The starting design was a 72-residue minibinder that lay with its first helix against the target, a cupin domain protein from Rhodobacterales.

Target sequence: MTNLDPYETLLAETLAACFGHPVVRAFAPFPTAVKRQPLDPHYCPCSDYFETEAGWPDDTYDPLRRALLAVSPTAHWRETYKGTDIGSDFMDRFGCYSIIGPGGPFASDTGRVWMVYMPPDLDYPDHHHPAQEMYLIVSGSAEFRKAGAPNETLRAGDTAIHVSNQPHAMQTHDEPVLCLVIWKDEFETPPVLTSGV

Starting binder sequence: SNYTALELVIAIVKLVGKIYMLIDEAEENGSISKEKVEKAEKEVKKFAKKYGDPEAIEKAEKLYERLKKYVQ

This is the structural model for those sequences.
Amino acid sequence: MTNLDPYETLLAETLAACFGHPVVRAFAPFPTAVKRQPLDPHYCPCSDYFETEAGWPDDTYDPLRRALLAVSPTAHWRETYKGTDIGSDFMDRFGCYSIIGPGGPFASDTGRVWMVYMPPDLDYPDHHHPAQEMYLIVSGSAEFRKAGAPNETLRAGDTAIHVSNQPHAMQTHDEPVLCLVIWKDEFETPPVLTSGV
Amino acid sequence: SNYTALELVIAIVKLVGKIYMLIDEAEENGSISKEKVEKAEKEVKKFAKKYGDPEAIEKAEKLYERLKKYVQ
Repeated sequence: MTNLDPYETLLAETLAACFGHPVVRAFAPFPTAVKRQPLDPHYCPCSDYFETEAGWPDDTYDPLRRALLAVSPTAHWRETYKGTDIGSDFMDRFGCYSIIGPGGPFASDTGRVWMVYMPPDLDYPDHHHPAQEMYLIVSGSAEFRKAGAPNETLRAGDTAIHVSNQPHAMQTHDEPVLCLVIWKDEFETPPVLTSGV
Repeated sequence: SNYTALELVIAIVKLVGKIYMLIDEAEENGSISKEKVEKAEKEVKKFAKKYGDPEAIEKAEKLYERLKKYVQ
């Protein structure tokens, strides 16, 4: 009988999804040291969109989606791109919090794991960062765009890989999207909008 | 009871993940060395002795038996 708190449950479901997926585990097999760290909750309007989202079209990773939802009221929702010209609509609806890494409930020296939520009809324009990145679609769908490749619509269980500093974008249409985002190598540098550099 | 719930969760994921990685290698190559299979067996036994979680042991043993088929 295991009495996990919501954040320990989230860690368990996150690691299970990553190790249970052959492409994801080949990218970043697991953090070598994961430890609990203090969390400073931070509200963003995106959490309201995430907490009321009802448009999930699949159940492949429902335990993980529910774990991500359960911690939402106390998560540190990030103000990614504050101070840019991306606009208030994006800032209010784009959701991101750390699971493993700075600002999240857990820490590791070997990688970072984030969640990303986007409601329907939102465009996340070209951005880049030094870290190598993998998206795992937890639920919903989005169109992924990256330099040097055809655009593709990804759904639950699909992945996208972004090499270091590769500009990439994603767009939701009629469905929301929920993702795990895994960073490895040079993961201390935050993302920037490609147009703003 | 000489480990926390979090420690058990991490141990389960690490064990299962290691065996999945070996299965991936075996499926890609069509075979896997006896040495790697014996190492995986030792890891399952070590986990069972330390944690004793029946559901995790059953899952790990099923994966180990799948891996073993690639030695032959």

Near the beginning of that helix, binder L6 rested on target F106, and binder V9 on target L4 and A12. In the middle, binder V13 met target L15 and F19, while binder K14 lay against target F30. Farther along, binder Y20 leaned on target R25, which also formed a salt bridge with binder D24. All structures and effects on binding described here came from computation, not experiment. Each round made one swap in the baseline, the best design up to that point.

Round 1 tried D24→E on the binder's salt-bridge partner for target R25. The swap was expected to reduce affinity and was dropped. The variant could not be placed reliably on the target. Since glutamate keeps the charge and adds a methylene group, the pairing may have depended on aspartate's shorter reach.

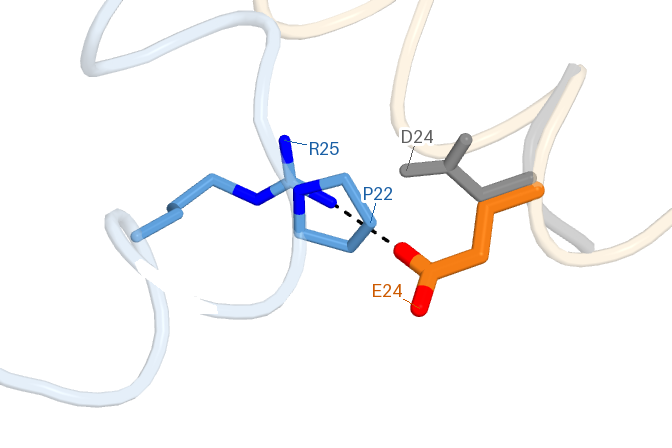
D24→E near target P22 and R25, with the old binder overlaid on the new pose, the old side chain in gray, the new one in orange and target residues in blue. These views use one predicted model apiece and draw its polar contacts as dashes; a bond that most other predictions lack is treated as absent in the text.

In round 2, A5→K lengthened a binder side chain that had only grazed target T2 and L4. Expected affinity stayed about the same, and A5 was retained. The lysine reached target N3, but a flexible chain resting on a polar loop residue probably had little to offer.

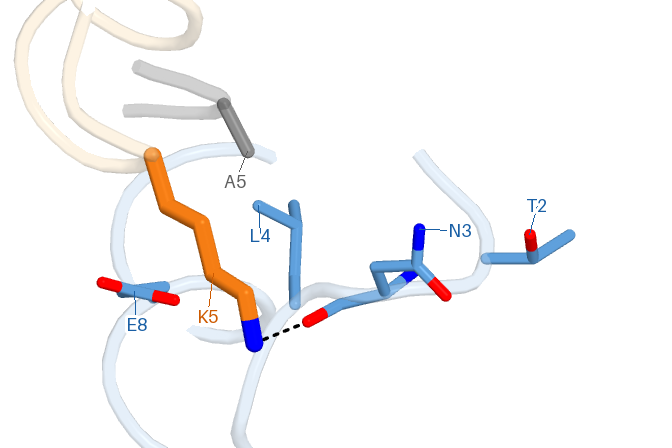
A5→K beside target T2, N3, L4 and E8.

Round 3 made I10→N, putting a polar amide where isoleucine had brushed target V34. No real change in affinity was expected, so the baseline stood. The asparagine lay against target A33 and V34 and hydrogen-bonded to the V34 backbone. The pose also shifted: binder A5 met target E8 and binder L6 met target V34 and K35, while binder V9 left target L4 and A12. These gains and losses may have cancelled.

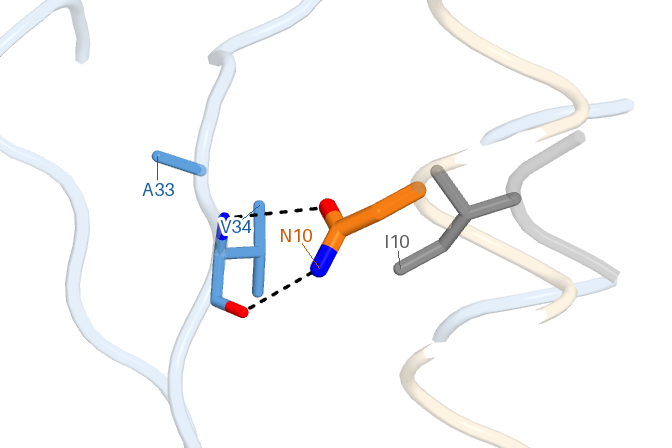
I10→N with target A33 and V34.

Binder V9, nestled against target L4 and A12, received an aromatic ring in round 4 through V9→F. Affinity was expected to fall, and valine stayed. No dependable arrangement emerged, though one plausible reading was that the ring needed more room than this hydrophobic patch allowed.

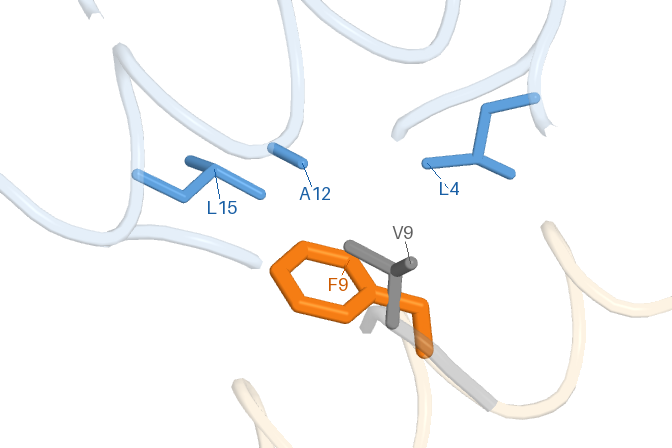
V9→F among target L4, A12 and L15.

Round 5 tested Y20→K on the binder tyrosine that lay along target R25. This was expected to reduce affinity and was set aside. The variant's position was uncertain. Lysine removed a flat surface suited to arginine and introduced a like charge, and either could have hurt.

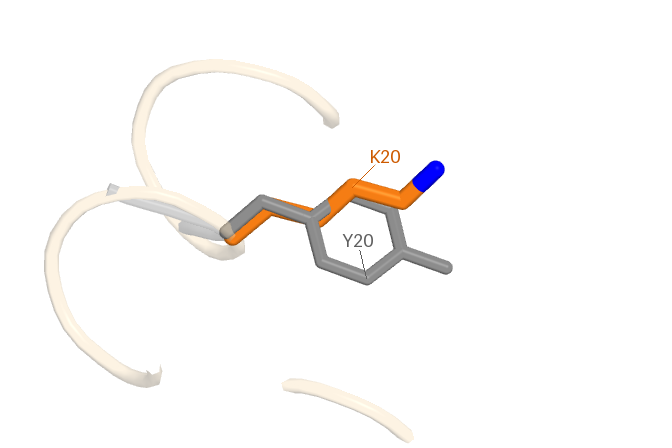
Y20→K with the old binder overlaid on the new pose and no target residue near enough to draw.

Round 6 returned to the valine facing target L4 and A12, with V9→W. Lower affinity was expected, leaving the baseline unchanged. The complex was too uncertain for its contacts to be read. Two large aromatics had now fared poorly here, which suggested a limit on size despite the hydrophobic surroundings.

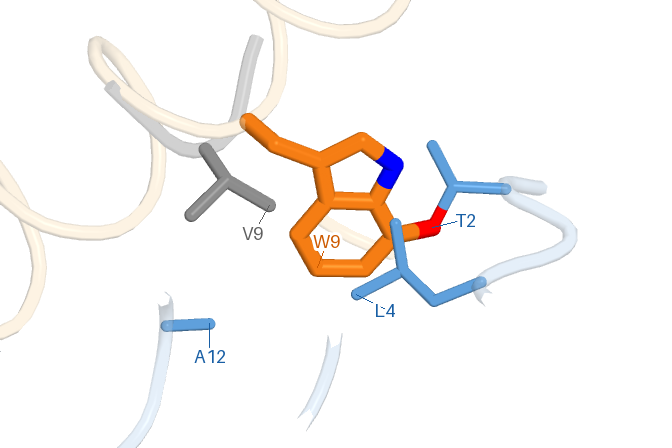
V9→W alongside target T2, L4 and A12.

In round 7, K14→W replaced the binder lysine resting on target F30. The swap was expected to leave affinity much as it was, and it was not adopted. Tryptophan settled against target T32 instead of F30, apparently trading one contact for another of similar worth.

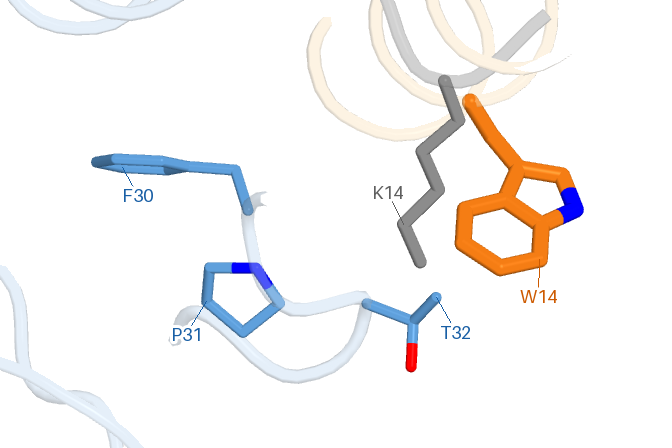
K14→W near target F30, P31 and T32.

Round 8 added a small side chain, G17→S, where the binder had skimmed target F19. Expected affinity held level, and glycine remained. Serine made fuller contact with F19, but a small polar group probably gained little from a nonpolar ring.

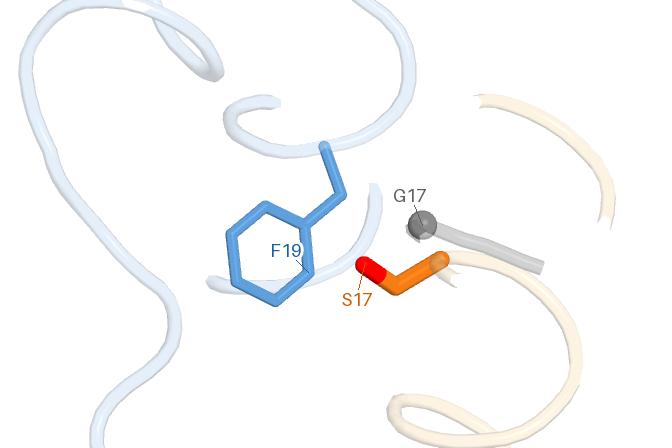
G17→S next to target F19.

With Y20→Q, round 9 exchanged the ring beside target R25 for a neutral amide. A reduction in affinity was expected, so tyrosine was kept. No trustworthy placement resulted. Because glutamine is uncharged, loss of the ring offered a better common explanation for this round and the lysine swap than repulsion did.

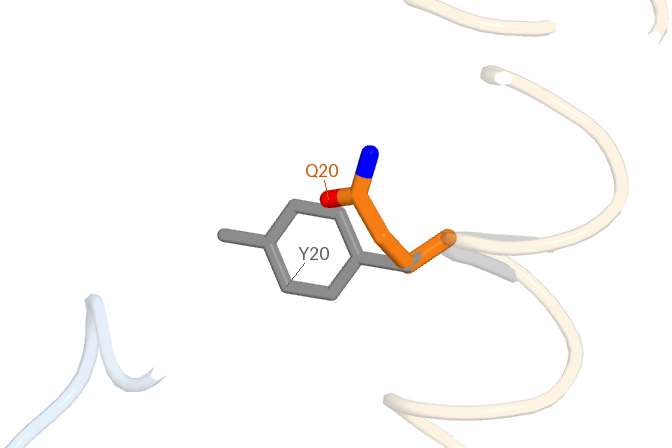
Y20→Q with the old binder superimposed on the new pose and no target residue within drawing distance.

Round 10 introduced V13→M at the binder's contact with target L15 and F19. Affinity was expected to be roughly unchanged, and the baseline kept valine. Methionine held on to L15 but no longer rested on F19. Its flexibility may have let it fit without putting its extra length to use.

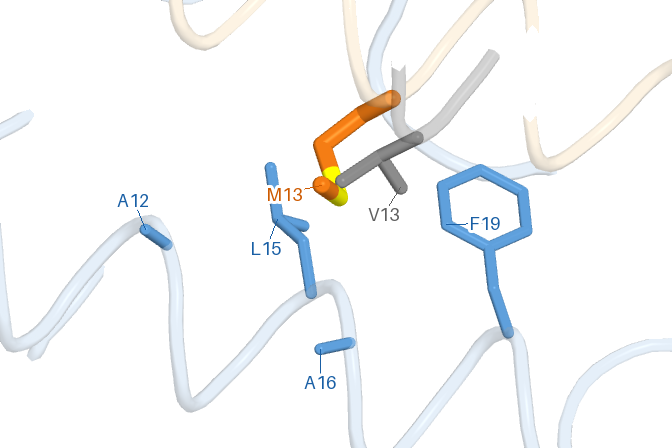
V13→M among target A12, L15, A16 and F19.

In round 11, L6→Q put a polar side chain in place of the leucine against target F106. The change was expected to reduce affinity and went no further. It was unclear how this variant sat, but an amide would probably cover the phenylalanine ring less favorably than leucine's hydrocarbon did.

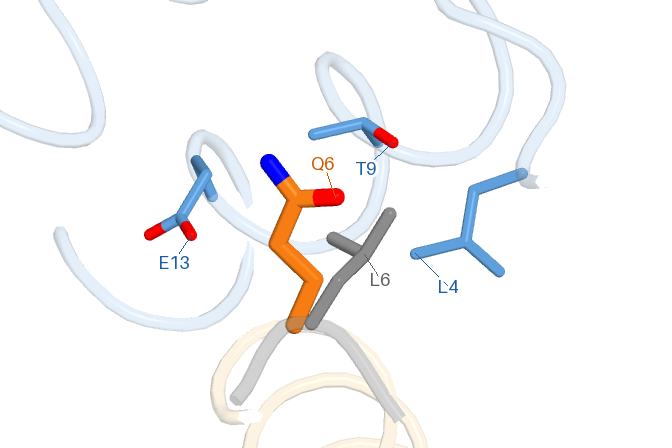
L6→Q with target L4, T9 and E13, the old binder overlaid on the new pose.

Round 12 applied D24→Q to the aspartate paired with target R25. Expected affinity dropped, and aspartate stayed. The modelling gave no clear binding geometry. Glutamine cannot form a salt bridge and is as long as the glutamate tried earlier, so the two results were consistent with a need for a short acid, without separating charge from length.

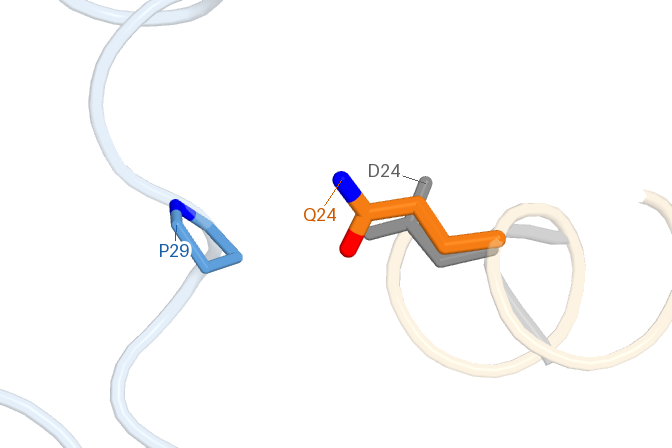
D24→Q near target P29, with the old binder superimposed on the new pose.

Round 13 exchanged one isomer for another, I10→L, at the binder's light contact with target V34. This swap was expected to enhance affinity, and it entered the baseline. Leucine brushed target L11 and L15 as well as V34. Those touches were all faint, so its greater preference for a helix may have contributed alongside its wider reach over the hydrophobic surface.

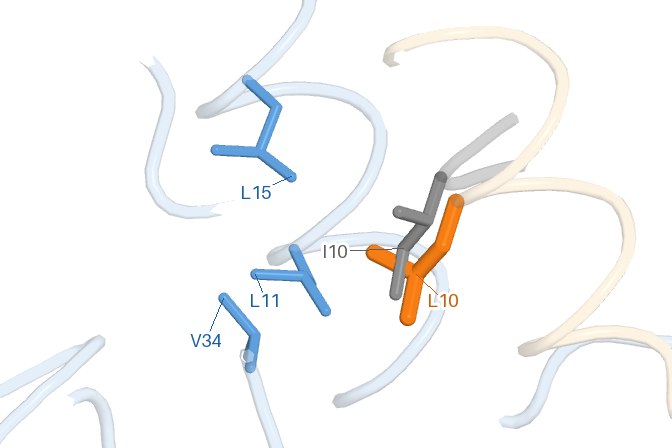
I10→L with target L11, L15 and V34.

Working from the baseline that now carried L10, round 14 made Y20→V at the tyrosine against target R25. Weaker affinity was expected, and the swap was discarded. The variant found no well-defined position. With charged, polar and small hydrophobic replacements all falling short, tyrosine's broad ring seemed important, although a role for its hydroxyl remained possible.

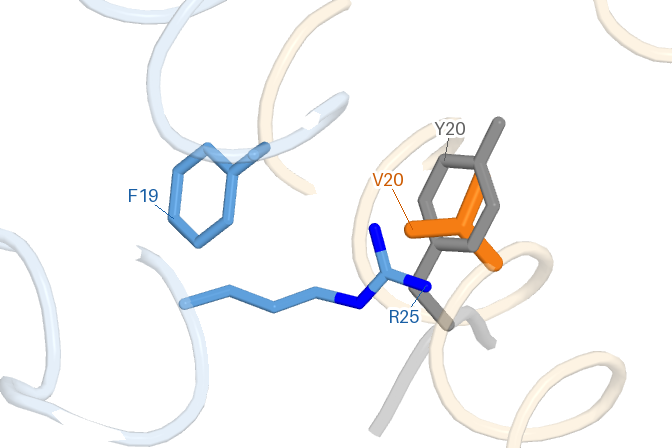
Y20→V beside target F19 and R25.

Round 15 tried L10→K where leucine lightly met target L11, L15 and V34. Lysine was expected to reduce affinity, so leucine remained. Its contacts could not be assigned with confidence, but drawing a charge out of water into these nonpolar surroundings would probably be costly.

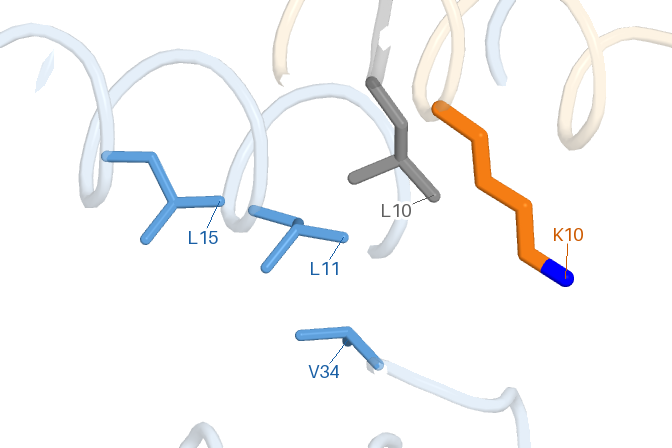
L10→K among target L11, L15 and V34.

In round 16, V13→A trimmed a binder valine that, in the current baseline, rested on target L15 and F30. The swap was expected to enhance affinity greatly and was carried forward with L10. Alanine sat against target L15 and F19, and binder L8 gained a contact with target T2. The smaller side chain may have let the helix seat more snugly, as the longer methionine had not, and alanine's strong helical preference could also have helped.

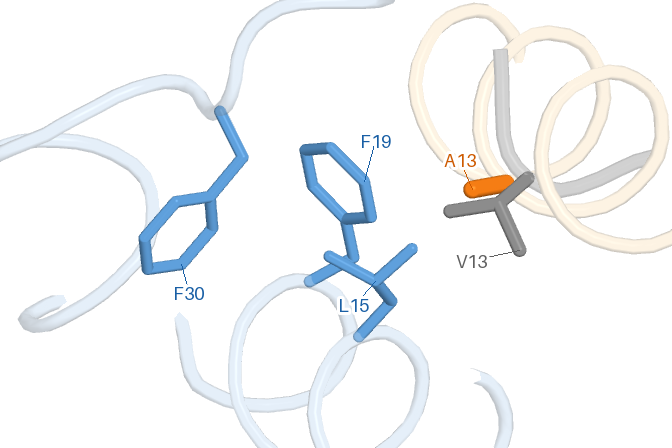
V13→A near target L15, F19 and F30.

Round 17 used L10→G to remove a side chain that by then sat firmly against target V34. A large loss of affinity was expected, and the baseline kept leucine. No reliable picture of the complex emerged. Glycine probably both gave up the hydrophobic contact and loosened the helix.

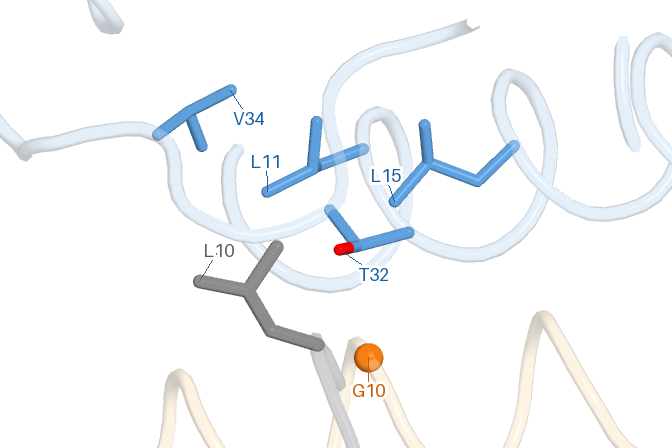
L10→G with target L11, L15, T32 and V34.

Round 18 made I12→H at a first-helix position with no consistent target contact. Histidine was expected to enhance affinity and joined the baseline. It lay against target M1, as binder L8, V9 and the loop residue D53 now did too, while L8 gave up target T2. The swap seemed to help gather several binder residues around the target's N-terminal methionine, so its benefit may have extended beyond its own contact.

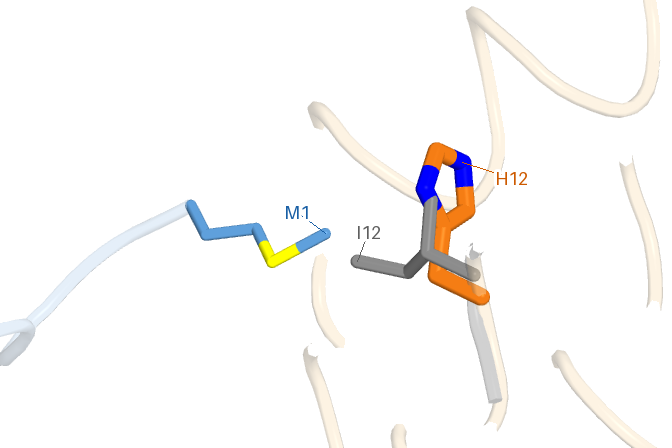
I12→H beside target M1.

The best design overall combined I10→L/I12→H/V13→A and was expected to have much higher affinity than the start.

Final binder sequence: SNYTALELVLAHAKLVGKIYMLIDEAEENGSISKEKVEKAEKEVKKFAKKYGDPEAIEKAEKLYERLKKYVQ

Its interface was predicted with confidence. Binder L8, V9, H12, D53 and A56 surrounded target M1. Binder E55, in the third helix with A56, hydrogen-bonded to the M1 backbone, and binder D53 made hydrogen bonds to target T2, including its backbone. The first helix still carried most of the interface, from L6 on target K35 and F106, through K14 on target T32, to the salt bridge between binder D24 and target R25.

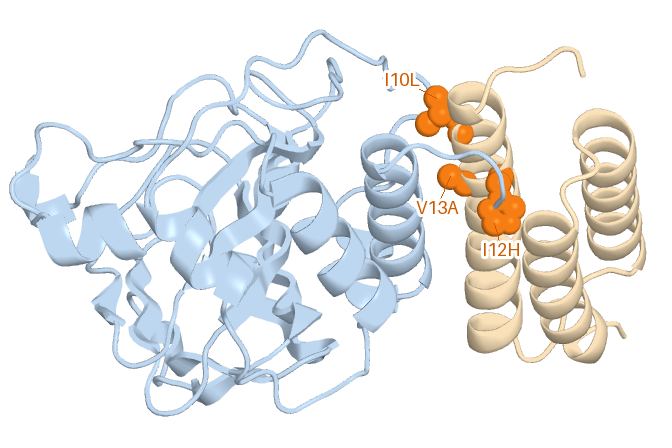
The whole final complex, with the target in pale blue, the binder in pale orange and the side chains that differ from the start as orange spheres.

For this target, the predictions favored a helix with a hydrophobic face of carefully matched sizes. They preferred alanine at binder position 13, against target L15 and F19, and leucine at position 10, against target V34. They also favored keeping a compact valine at position 9, facing target M1, L4, L11 and A12, and a nonpolar leucine at position 6, on target F106. At one edge they preferred histidine at binder position 12, beside target M1. At the other they favored tyrosine at position 20, across target F19, G20 and R25, with a short acid, aspartate, at position 24 to pair with R25.

The single swaps tried at binder positions 5, 14 and 17 made little predicted difference, even when they brought new contacts. The choices the predictions disfavored were large aromatics at position 9, lysine or especially glycine at 10, a polar amide at 6, nonaromatic replacements at 20, and longer side chains at 24, even one that kept the charge.